# A nanobody against a DUF1565 domain-containing protein

Target, a bacterial DUF1565 domain-containing protein: MRVKQRVDIDVNYDCADSTGTYNLYWQTLDIDFNIEKEVHYVEPSGSCGGNTPCYLTIQEAIDAAGSRATIKIAEGRYYEDLTLSSPKVLTLQGGWDTAFTTRTSNTTVDSLSISSGTVTAEYLICQ

Starting nanobody binder, numbered sequentially like the target: EVQLVESGGGVVQPGGSLRLSCVASRIDLSLYSFAWYRQTPGNQRDWLATIYKKGGARYADSVKGRFTVSRDNAKNTVYLQMNSLRPEDTALYYCRDTKHNYWGQGTLVTVSS

Predicted structure:
Amino acid sequence: MRVKQRVDIDVNYDCADSTGTYNLYWQTLDIDFNIEKEVHYVEPSGSCGGNTPCYLTIQEAIDAAGSRATIKIAEGRYYEDLTLSSPKVLTLQGGWDTAFTTRTSNTTVDSLSISSGTVTAEYLICQ
Amino acid sequence: EVQLVESGGGVVQPGGSLRLSCVASRIDLSLYSFAWYRQTPGNQRDWLATIYKKGGARYADSVKGRFTVSRDNAKNTVYLQMNSLRPEDTALYYCRDTKHNYWGQGTLVTVSS
Repeated sequence: MRVKQRVDIDVNYDCADSTGTYNLYWQTLDIDFNIEKEVHYVEPSGSCGGNTPCYLTIQEAIDAAGSRATIKIAEGRYYEDLTLSSPKVLTLQGGWDTAFTTRTSNTTVDSLSISSGTVTAEYLICQ
Repeated sequence: EVQLVESGGGVVQPGGSLRLSCVASRIDLSLYSFAWYRQTPGNQRDWLATIYKKGGARYADSVKGRFTVSRDNAKNTVYLQMNSLRPEDTALYYCRDTKHNYWGQGTLVTVSS
């Protein structure tokens, strides 16, 4: 089993001895496991193509998500002012079809406000 | 504890109109979005419309232009105005809040001559 980890190494670490200077660089440690991702689905019908958990609104999925999650959002217009005020790391993947098999469109919301945490947004339009 | 009560169903001729009501209790309507569904025997519930807590609405293609969802937060009530009704609109109609996954008992709409 190969272990690979992304680590931000303290650049103050210096392995140079009395004879020279040693360049510091990051160590990469990869962990190749079958890690189950936390995924939430948003689709207005509430079916999400059989995928669970399924939410009718984006904000409910944001609120229910754990500290690190992906939220897959069916295409279309959602009349929501989205907020994230807790230290979650979320990926908002808009533009899915209602069965969550292809992504060729966009998801439109009113706004997105982040006072804490991190959001990566894909195919998301604020209008 | 949370209860959703649909009403306003009945028998109506094709082309007619009905307004359904969904009264919520023990929940502040202004904090949640709501959706309307309908169901025919032997089938899954079909989504019709969602009204967001801020007042915007989204509709299924099959009812867009004929149905209008609205809310009255002071009465803790969500409405579904149904116009230009067709025989295929005959179904049991339900409302649902989007957070607590509660279903009402439904109200029957029959469209027949």

All structures and outcomes described here were computed, not measured.

## Variant 1: Lys99→Asp

Given Lys99→Asp in CDR3, the variant was expected to fall short of the incumbent, here the starting design, in binding. The lysine had only grazed target Glu60, and with aspartate the binder found no reliable pose. Placing a negative charge near a glutamate was a plausible cause.

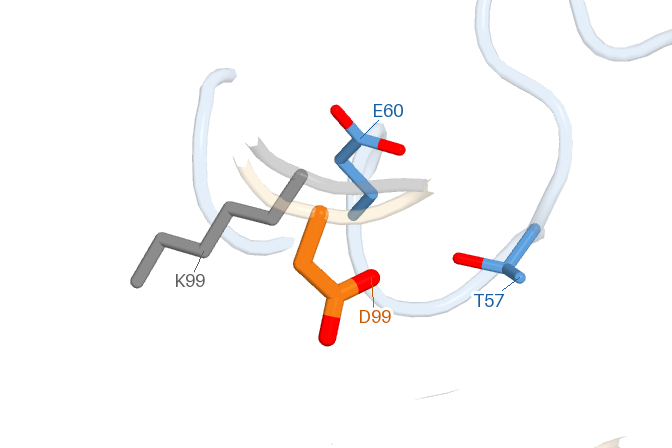
Lys99→Asp beside target Thr57 and Glu60, with the old side chain gray, the new one orange and target residues blue. Here and below, any dashes link polar atoms that lie close in one sampled model; a bond that most other predictions lack is treated as absent in the text.

## Variant 2: Arg58→Gln

Modeling suggested that Arg58→Gln in CDR2 loosened binding relative to the incumbent. The arginine had lain against target Pro44, Gly76 and Tyr78, hydrogen bonding to Tyr78 and the backbone of Glu75. The variant had no dependable pose, perhaps because the shorter, neutral glutamine gave up those bonds without offering a useful substitute.

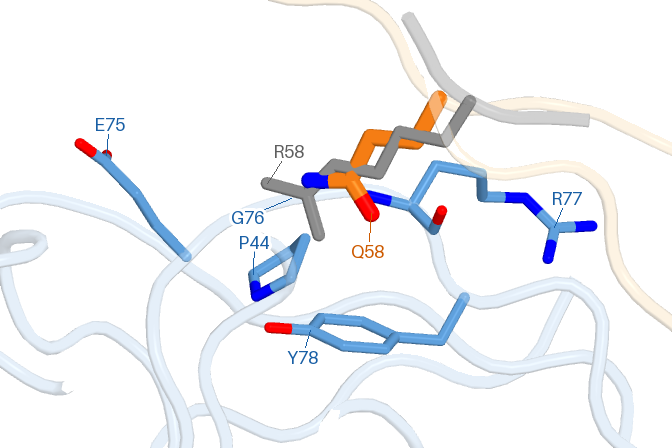
Arg58→Gln with target Pro44, Glu75, Gly76, Arg77 and Tyr78.

## Variant 3: Thr98→Ser

Once Thr98→Ser was made in CDR3, the binder was predicted to grip the target far more tightly than the incumbent. Threonine had packed against target Leu56 and Thr57, whereas serine only brushed these residues and Glu60. Binder Tyr37 also lost its packing on Leu56.

Reduced contact did not itself explain the gain. Serine keeps threonine's hydroxyl but lacks its methyl group, so the change may have relieved crowding. This variant became the incumbent.

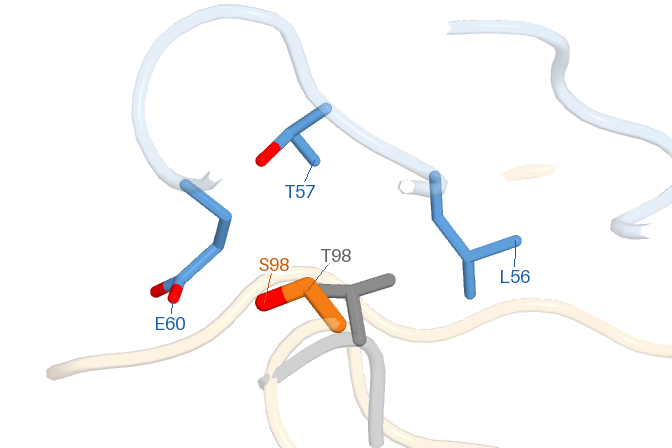
Thr98→Ser with target Leu56, Thr57 and Glu60.

## Variant 4: Lys99→Asp

Given Lys99→Asp, now alongside Ser98, the variant was expected to fall far short of the incumbent in binding. Lysine had rested against target Glu60, and aspartate brought a like charge close to it. Repulsion may have outweighed a hydrogen bond gained between binder Tyr37 and the backbone of target Ser45. Lys99 stayed.

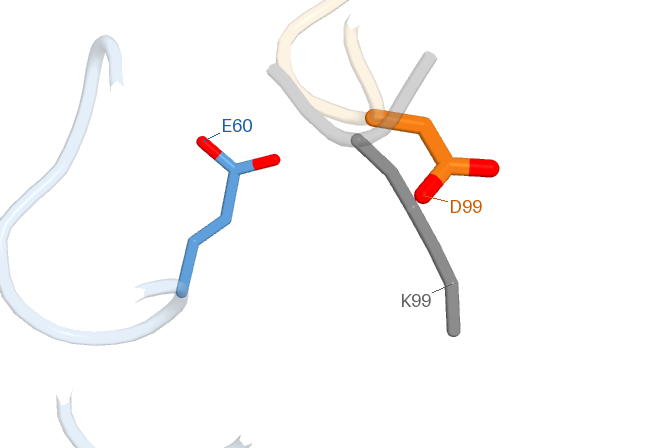
Lys99→Asp beside target Glu60.

## Variant 5: Arg58→Val, Lys99→Asp and Asn101→Ser

The modeled complex suggested that Arg58→Val, Lys99→Asp and Asn101→Ser together tightened binding. Valine gave up arginine's contacts with target Glu75, Gly76 and Tyr78, but kept Pro44 and gained Tyr79, both suitable partners for a compact hydrocarbon side chain. Asp99 still sat near the charge of target Glu60, but now made a backbone hydrogen bond to that residue. Position 101 in CDR3 had no lasting target contact before or after.

Elsewhere, binder Trp47 and Thr50 gained hydrogen bonds to the backbone of target Pro44, while Tyr37 shifted its bond from that backbone to Ser45's. Binder Lys54 lost packing against target Asp81 and Asp110.

No single change could be credited. Asp99 had been unfavorable alone, so its companions may have offset or accommodated it. All three were carried forward in the new incumbent.

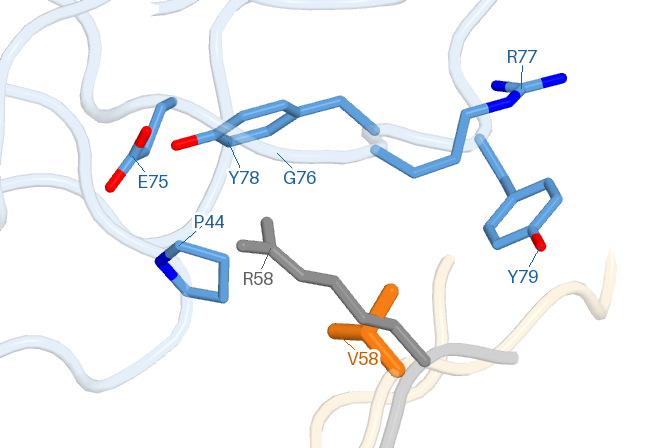
Arg58→Val with target Pro44, Glu75, Gly76, Arg77, Tyr78 and Tyr79.

## Variant 6: Tyr52→Val, Ala57→Trp and Val58→Trp

With Tyr52→Val, Ala57→Trp and Val58→Trp in CDR2, the binder was predicted to grip far more loosely than the incumbent. Tyr52 had spread across target Thr57, Tyr78, Tyr79 and Glu80, while Ala57 grazed Tyr79 and Val58 met Pro44 and Tyr79. No reliable pose emerged. Removing a broad ring and adding bulk nearby could each have spoiled the fit.

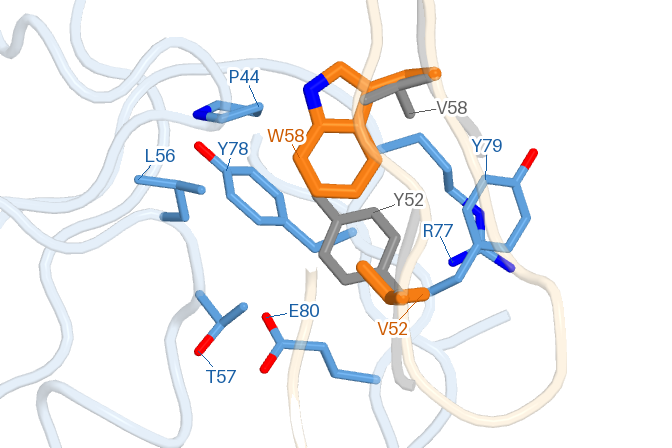
Tyr52→Val and Val58→Trp laid onto the earlier design's pose, near target Pro44, Thr57, Tyr78, Tyr79 and Glu80.

## Variant 7: Ser98→Ile

Given Ser98→Ile, the variant was expected to bind far less well than the incumbent, in which serine packed against target Leu56 and now hydrogen bonded to Glu60. Isoleucine touched Leu56 and Thr57 but had no hydroxyl for that bond.

Binder Val58 gained contact with target Arg77, but Tyr52 left target Thr57, and Trp47 and Thr50 lost their bonds to the Pro44 backbone. The larger side chain seemed to unsettle the wider interface.

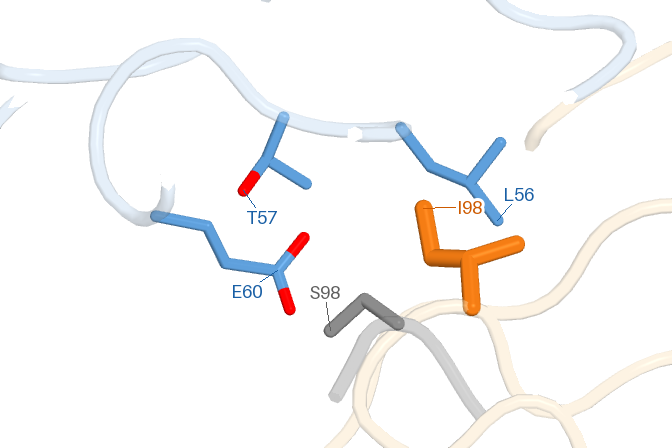
Ser98→Ile with target Leu56, Thr57 and Glu60.

## Variant 8: Arg96→Tyr

The model suggested that Arg96→Tyr in CDR3 greatly loosened binding. Arginine had made no persistent target contact, while tyrosine packed against target Leu56. An aromatic ring beside a leucine is ordinarily reasonable chemistry, and the contacts left this loss unexplained.

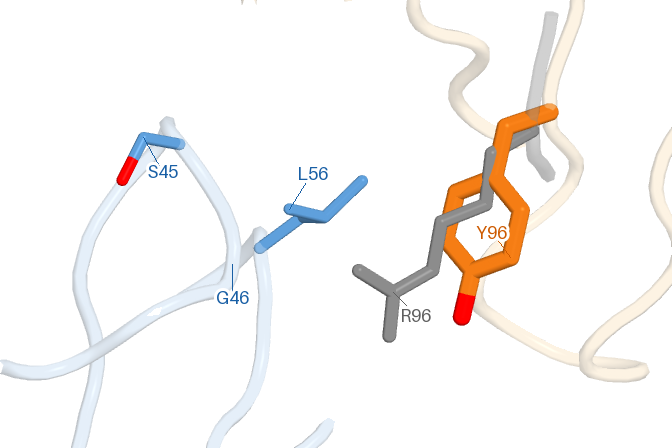
Arg96→Tyr with target Ser45, Gly46 and Leu56.

## Variant 9: Tyr52→Leu

Once Tyr52→Leu was made, the predicted grip was far looser than the incumbent's. Tyrosine's contacts with target Thr57, Tyr78, Tyr79 and Glu80 gave way to a complex with no dependable pose. Leucine is hydrophobic but lacks the flat ring and hydroxyl, so this isolated change implied that the partly aromatic, partly polar patch needed more than a greasy side chain.

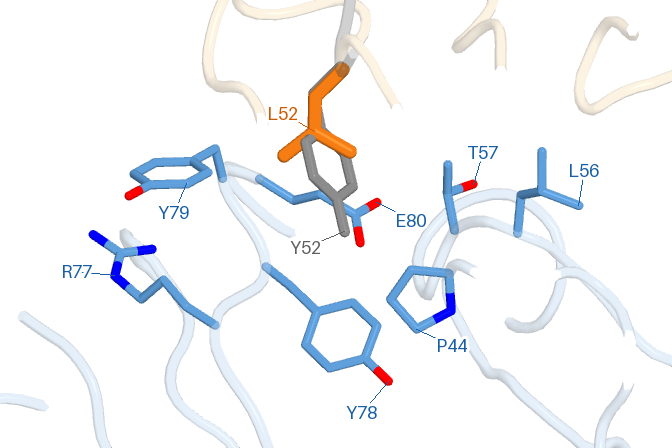
Tyr52→Leu laid onto the earlier design's pose, near target Thr57, Tyr78, Tyr79 and Glu80.

## Variant 10: Ala35→Gly

Given Ala35→Gly in CDR1, the variant was expected to trail the incumbent by a wide margin in binding. Alanine's light touch on target Leu56 disappeared, as did the packing of binder Ser98 there, although Lys54 gained packing against target Asp81. The methyl group may have supported the fit around Leu56, or glycine may have made the binder too flexible locally.

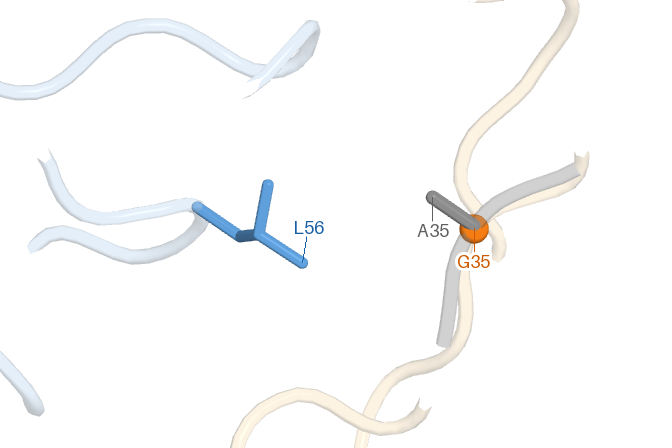
Ala35→Gly beside target Leu56.

## Variant 11: Gly56→Val

The modeled complex suggested that Gly56→Val in CDR2 weakened binding greatly. Valine packed against target Tyr79, which glycine had only skimmed, and binder Ala35 pressed closer to target Leu56. However, binder Tyr37, Trp47 and Thr50 lost their hydrogen bonds to the target backbone at Pro44 and Ser45. A side chain here may have altered the loop's shape or the way it sat on the target.

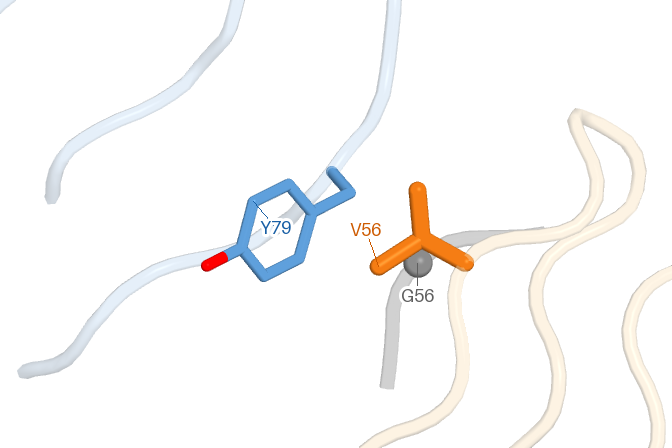
Gly56→Val beside target Tyr79.

## Variant 12: Thr50→Ile, Val58→Trp and Ser98→His

With Thr50→Ile and Val58→Trp in CDR2 and Ser98→His in CDR3, the binder was predicted to hold the target far more loosely than the incumbent. It had no reliable pose. The changes removed the hydroxyls from residues that had bonded to the target's Pro44 backbone and Glu60, and put a large ring where valine had fitted against Pro44 and Tyr79. Their effects could not be separated.

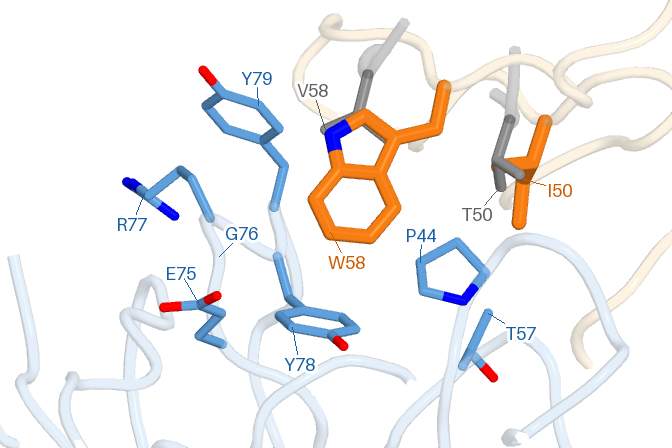
Val58→Trp and Thr50→Ile near target Pro44, Thr57, Arg77, Tyr78 and Tyr79.

## Variant 13: Ser98→Tyr

Given Ser98→Tyr, the variant was expected to fall well below the incumbent in binding. Tyrosine packed against target Leu56 and Glu60, but serine's hydrogen bond to Glu60 was gone. A hydroxyl at the far end of a ring apparently could not replace one held close to the backbone.

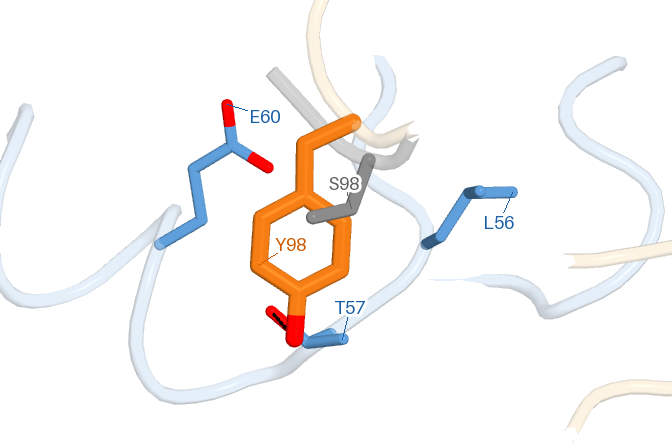
Ser98→Tyr with target Leu56, Thr57 and Glu60.

## Variant 14: Ser98→Thr

Modeling suggested that Ser98→Thr, restoring the starting residue, loosened binding greatly. Threonine packed against target Leu56 and Thr57 but did not bond to Glu60, and binder Val58 lost contact with target Pro44. Serine had now outperformed threonine in two backgrounds, suggesting that even an extra methyl group hindered the fit.

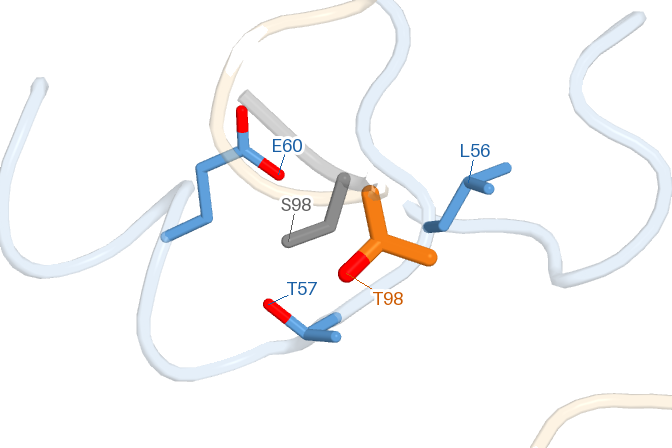
Ser98→Thr with target Leu56, Thr57 and Glu60.

## Variant 15: Ala35→Gly, Val58→Tyr and Ser98→Asp

Once Ala35→Gly, Val58→Tyr and Ser98→Asp were made, the predicted grip was much looser than the incumbent's. The original residues had touched target Leu56, Pro44, Tyr79 and Glu60, but the variant found no trustworthy pose. Gly35 had already been unfavorable alone. Tyr58 added bulk, and Asp98 replaced a hydrogen bond donor with a charge likely to repel Glu60, though neither effect was isolated.

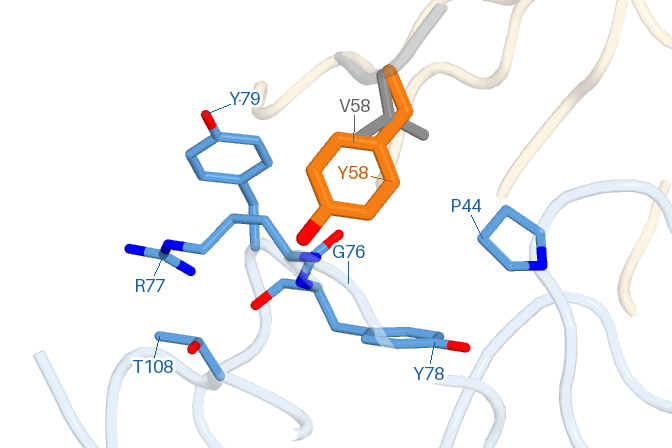
Val58→Tyr laid onto the earlier design's pose, near target Pro44, Gly76, Arg77, Tyr78 and Tyr79.

## Variant 16: Tyr32→Lys, Tyr52→His and Gly56→Leu

Given Tyr32→Lys in CDR1 with Tyr52→His and Gly56→Leu in CDR2, the variant was expected to bind far more weakly than the incumbent. Its pose was uncertain. Tyr32 had made no lasting target contact, but the other changes shrank the ring lying on target Thr57 and Tyr78 through Glu80 and added a side chain beside Tyr79. Both positions had resisted single changes, so either could have contributed.

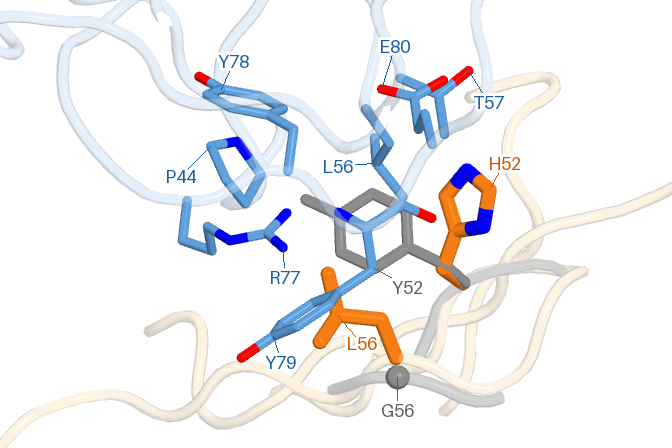
Tyr52→His and Gly56→Leu laid onto the earlier design's pose, near target Thr57, Tyr78, Tyr79 and Glu80.

## Variant 17: Ser98→Val

The modeled complex suggested that Ser98→Val sharply loosened binding. Valine kept the contact with target Leu56 but could not bond to Glu60. As with isoleucine, binder Trp47 and Thr50 lost their bonds to target Pro44, and Tyr52 left target Thr57. New packing of binder Lys54, Val58 and Arg96 against target Asp110, Arg77 and Leu56, respectively, evidently did not compensate.

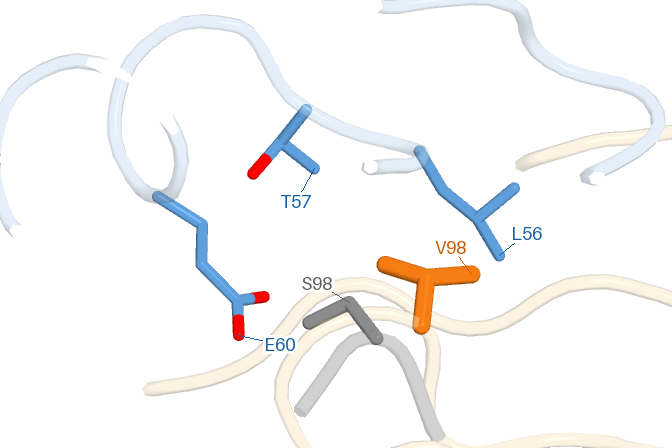
Ser98→Val with target Leu56, Thr57 and Glu60.

## Variant 18: Gly56→Glu

With Gly56→Glu, the binder was predicted to grip far more loosely than the incumbent. Glutamate packed against target Tyr79 where glycine had hardly reached, while binder Lys54 lost its own contact with that ring. Since both a hydrophobic and an acidic replacement had fared poorly, the likelier requirement was glycine's small size or backbone freedom.

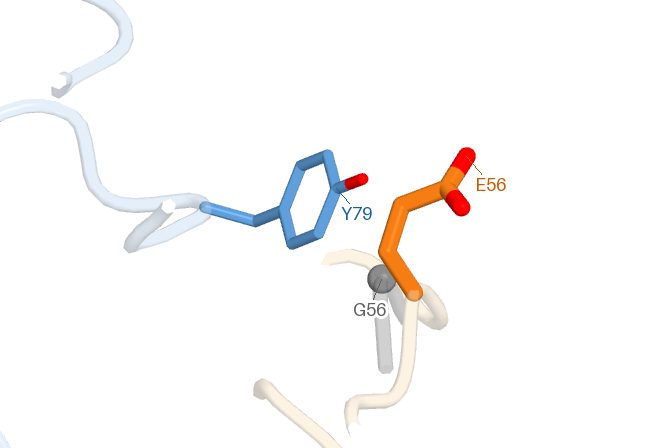
Gly56→Glu beside target Tyr79.

## Variant 19: Asp97→Ala

Given Asp97→Ala in CDR3, the variant was expected to surpass the incumbent in binding. Neither side chain made a steady target contact, so the contacts offered no explanation. Removing a negative charge near an acidic target, or altering the loop's preferred shape, might have helped indirectly. The change was kept.

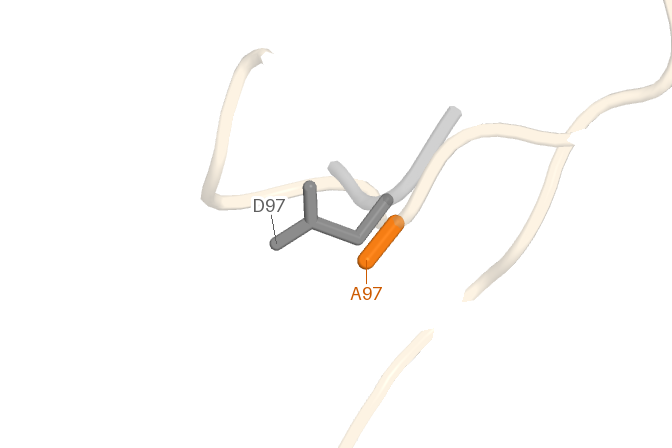
Asp97→Ala, with no target residue close enough to be drawn.

## The final design

The best design overall was variant 19: EVQLVESGGGVVQPGGSLRLSCVASRIDLSLYSFAWYRQTPGNQRDWLATIYKKGGAVYADSVKGRFTVSRDNAKNTVYLQMNSLRPEDTALYYCRASDHSYWGQGTLVTVSS

It carried Arg58→Val, Asp97→Ala, Thr98→Ser, Lys99→Asp and Asn101→Ser. It was predicted to bind far better than the starting nanobody, with a confidently modeled interface.

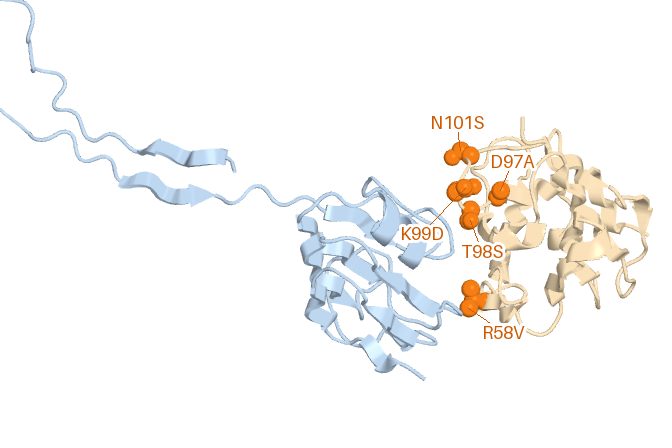
The whole final complex, with the target pale blue, the binder pale orange and side chains that differ from the start as orange spheres.

## What the predictions favored for this target

At the target's Pro44–Ser45 loop, the predictions favored hydrogen bond donors directed at the backbone. Framework residues Tyr37 and Trp47 supplied these along with aromatic packing, and Thr50 added a small polar side chain. Several changes that disturbed these bonds were unfavorable despite adding contacts elsewhere.

Around target Tyr78 and Tyr79, the preferred CDR2 kept a broad tyrosine ring at position 52, glycine at 56 and a compact valine at 58. Valine's advantage was seen only in combination, as were the poor results with large aromatics there. Binder Lys54 lay against target Tyr79 and formed salt bridges with Asp81 and Asp110, a fitting role for a long, positive side chain, although no variant tested it.

At target Leu56 and Glu60, the clearest preference was serine at binder position 98, small enough to fit and able to donate a hydrogen bond. Alanine was favored over glycine at 35 and over aspartate at 97. Arginine, which reached Leu56 in the final complex, was favored over tyrosine at 96. Asp99 made a backbone hydrogen bond to Glu60, but appeared in an improved design only with accompanying changes.

The predictions argued against enlarging binder positions 56 or 98, replacing Tyr52, or placing an acid beside target Glu60 as a lone change. On this surface, added packing was a poor guide, and the favored side chains were often small ones that left the surrounding hydrogen bonds intact.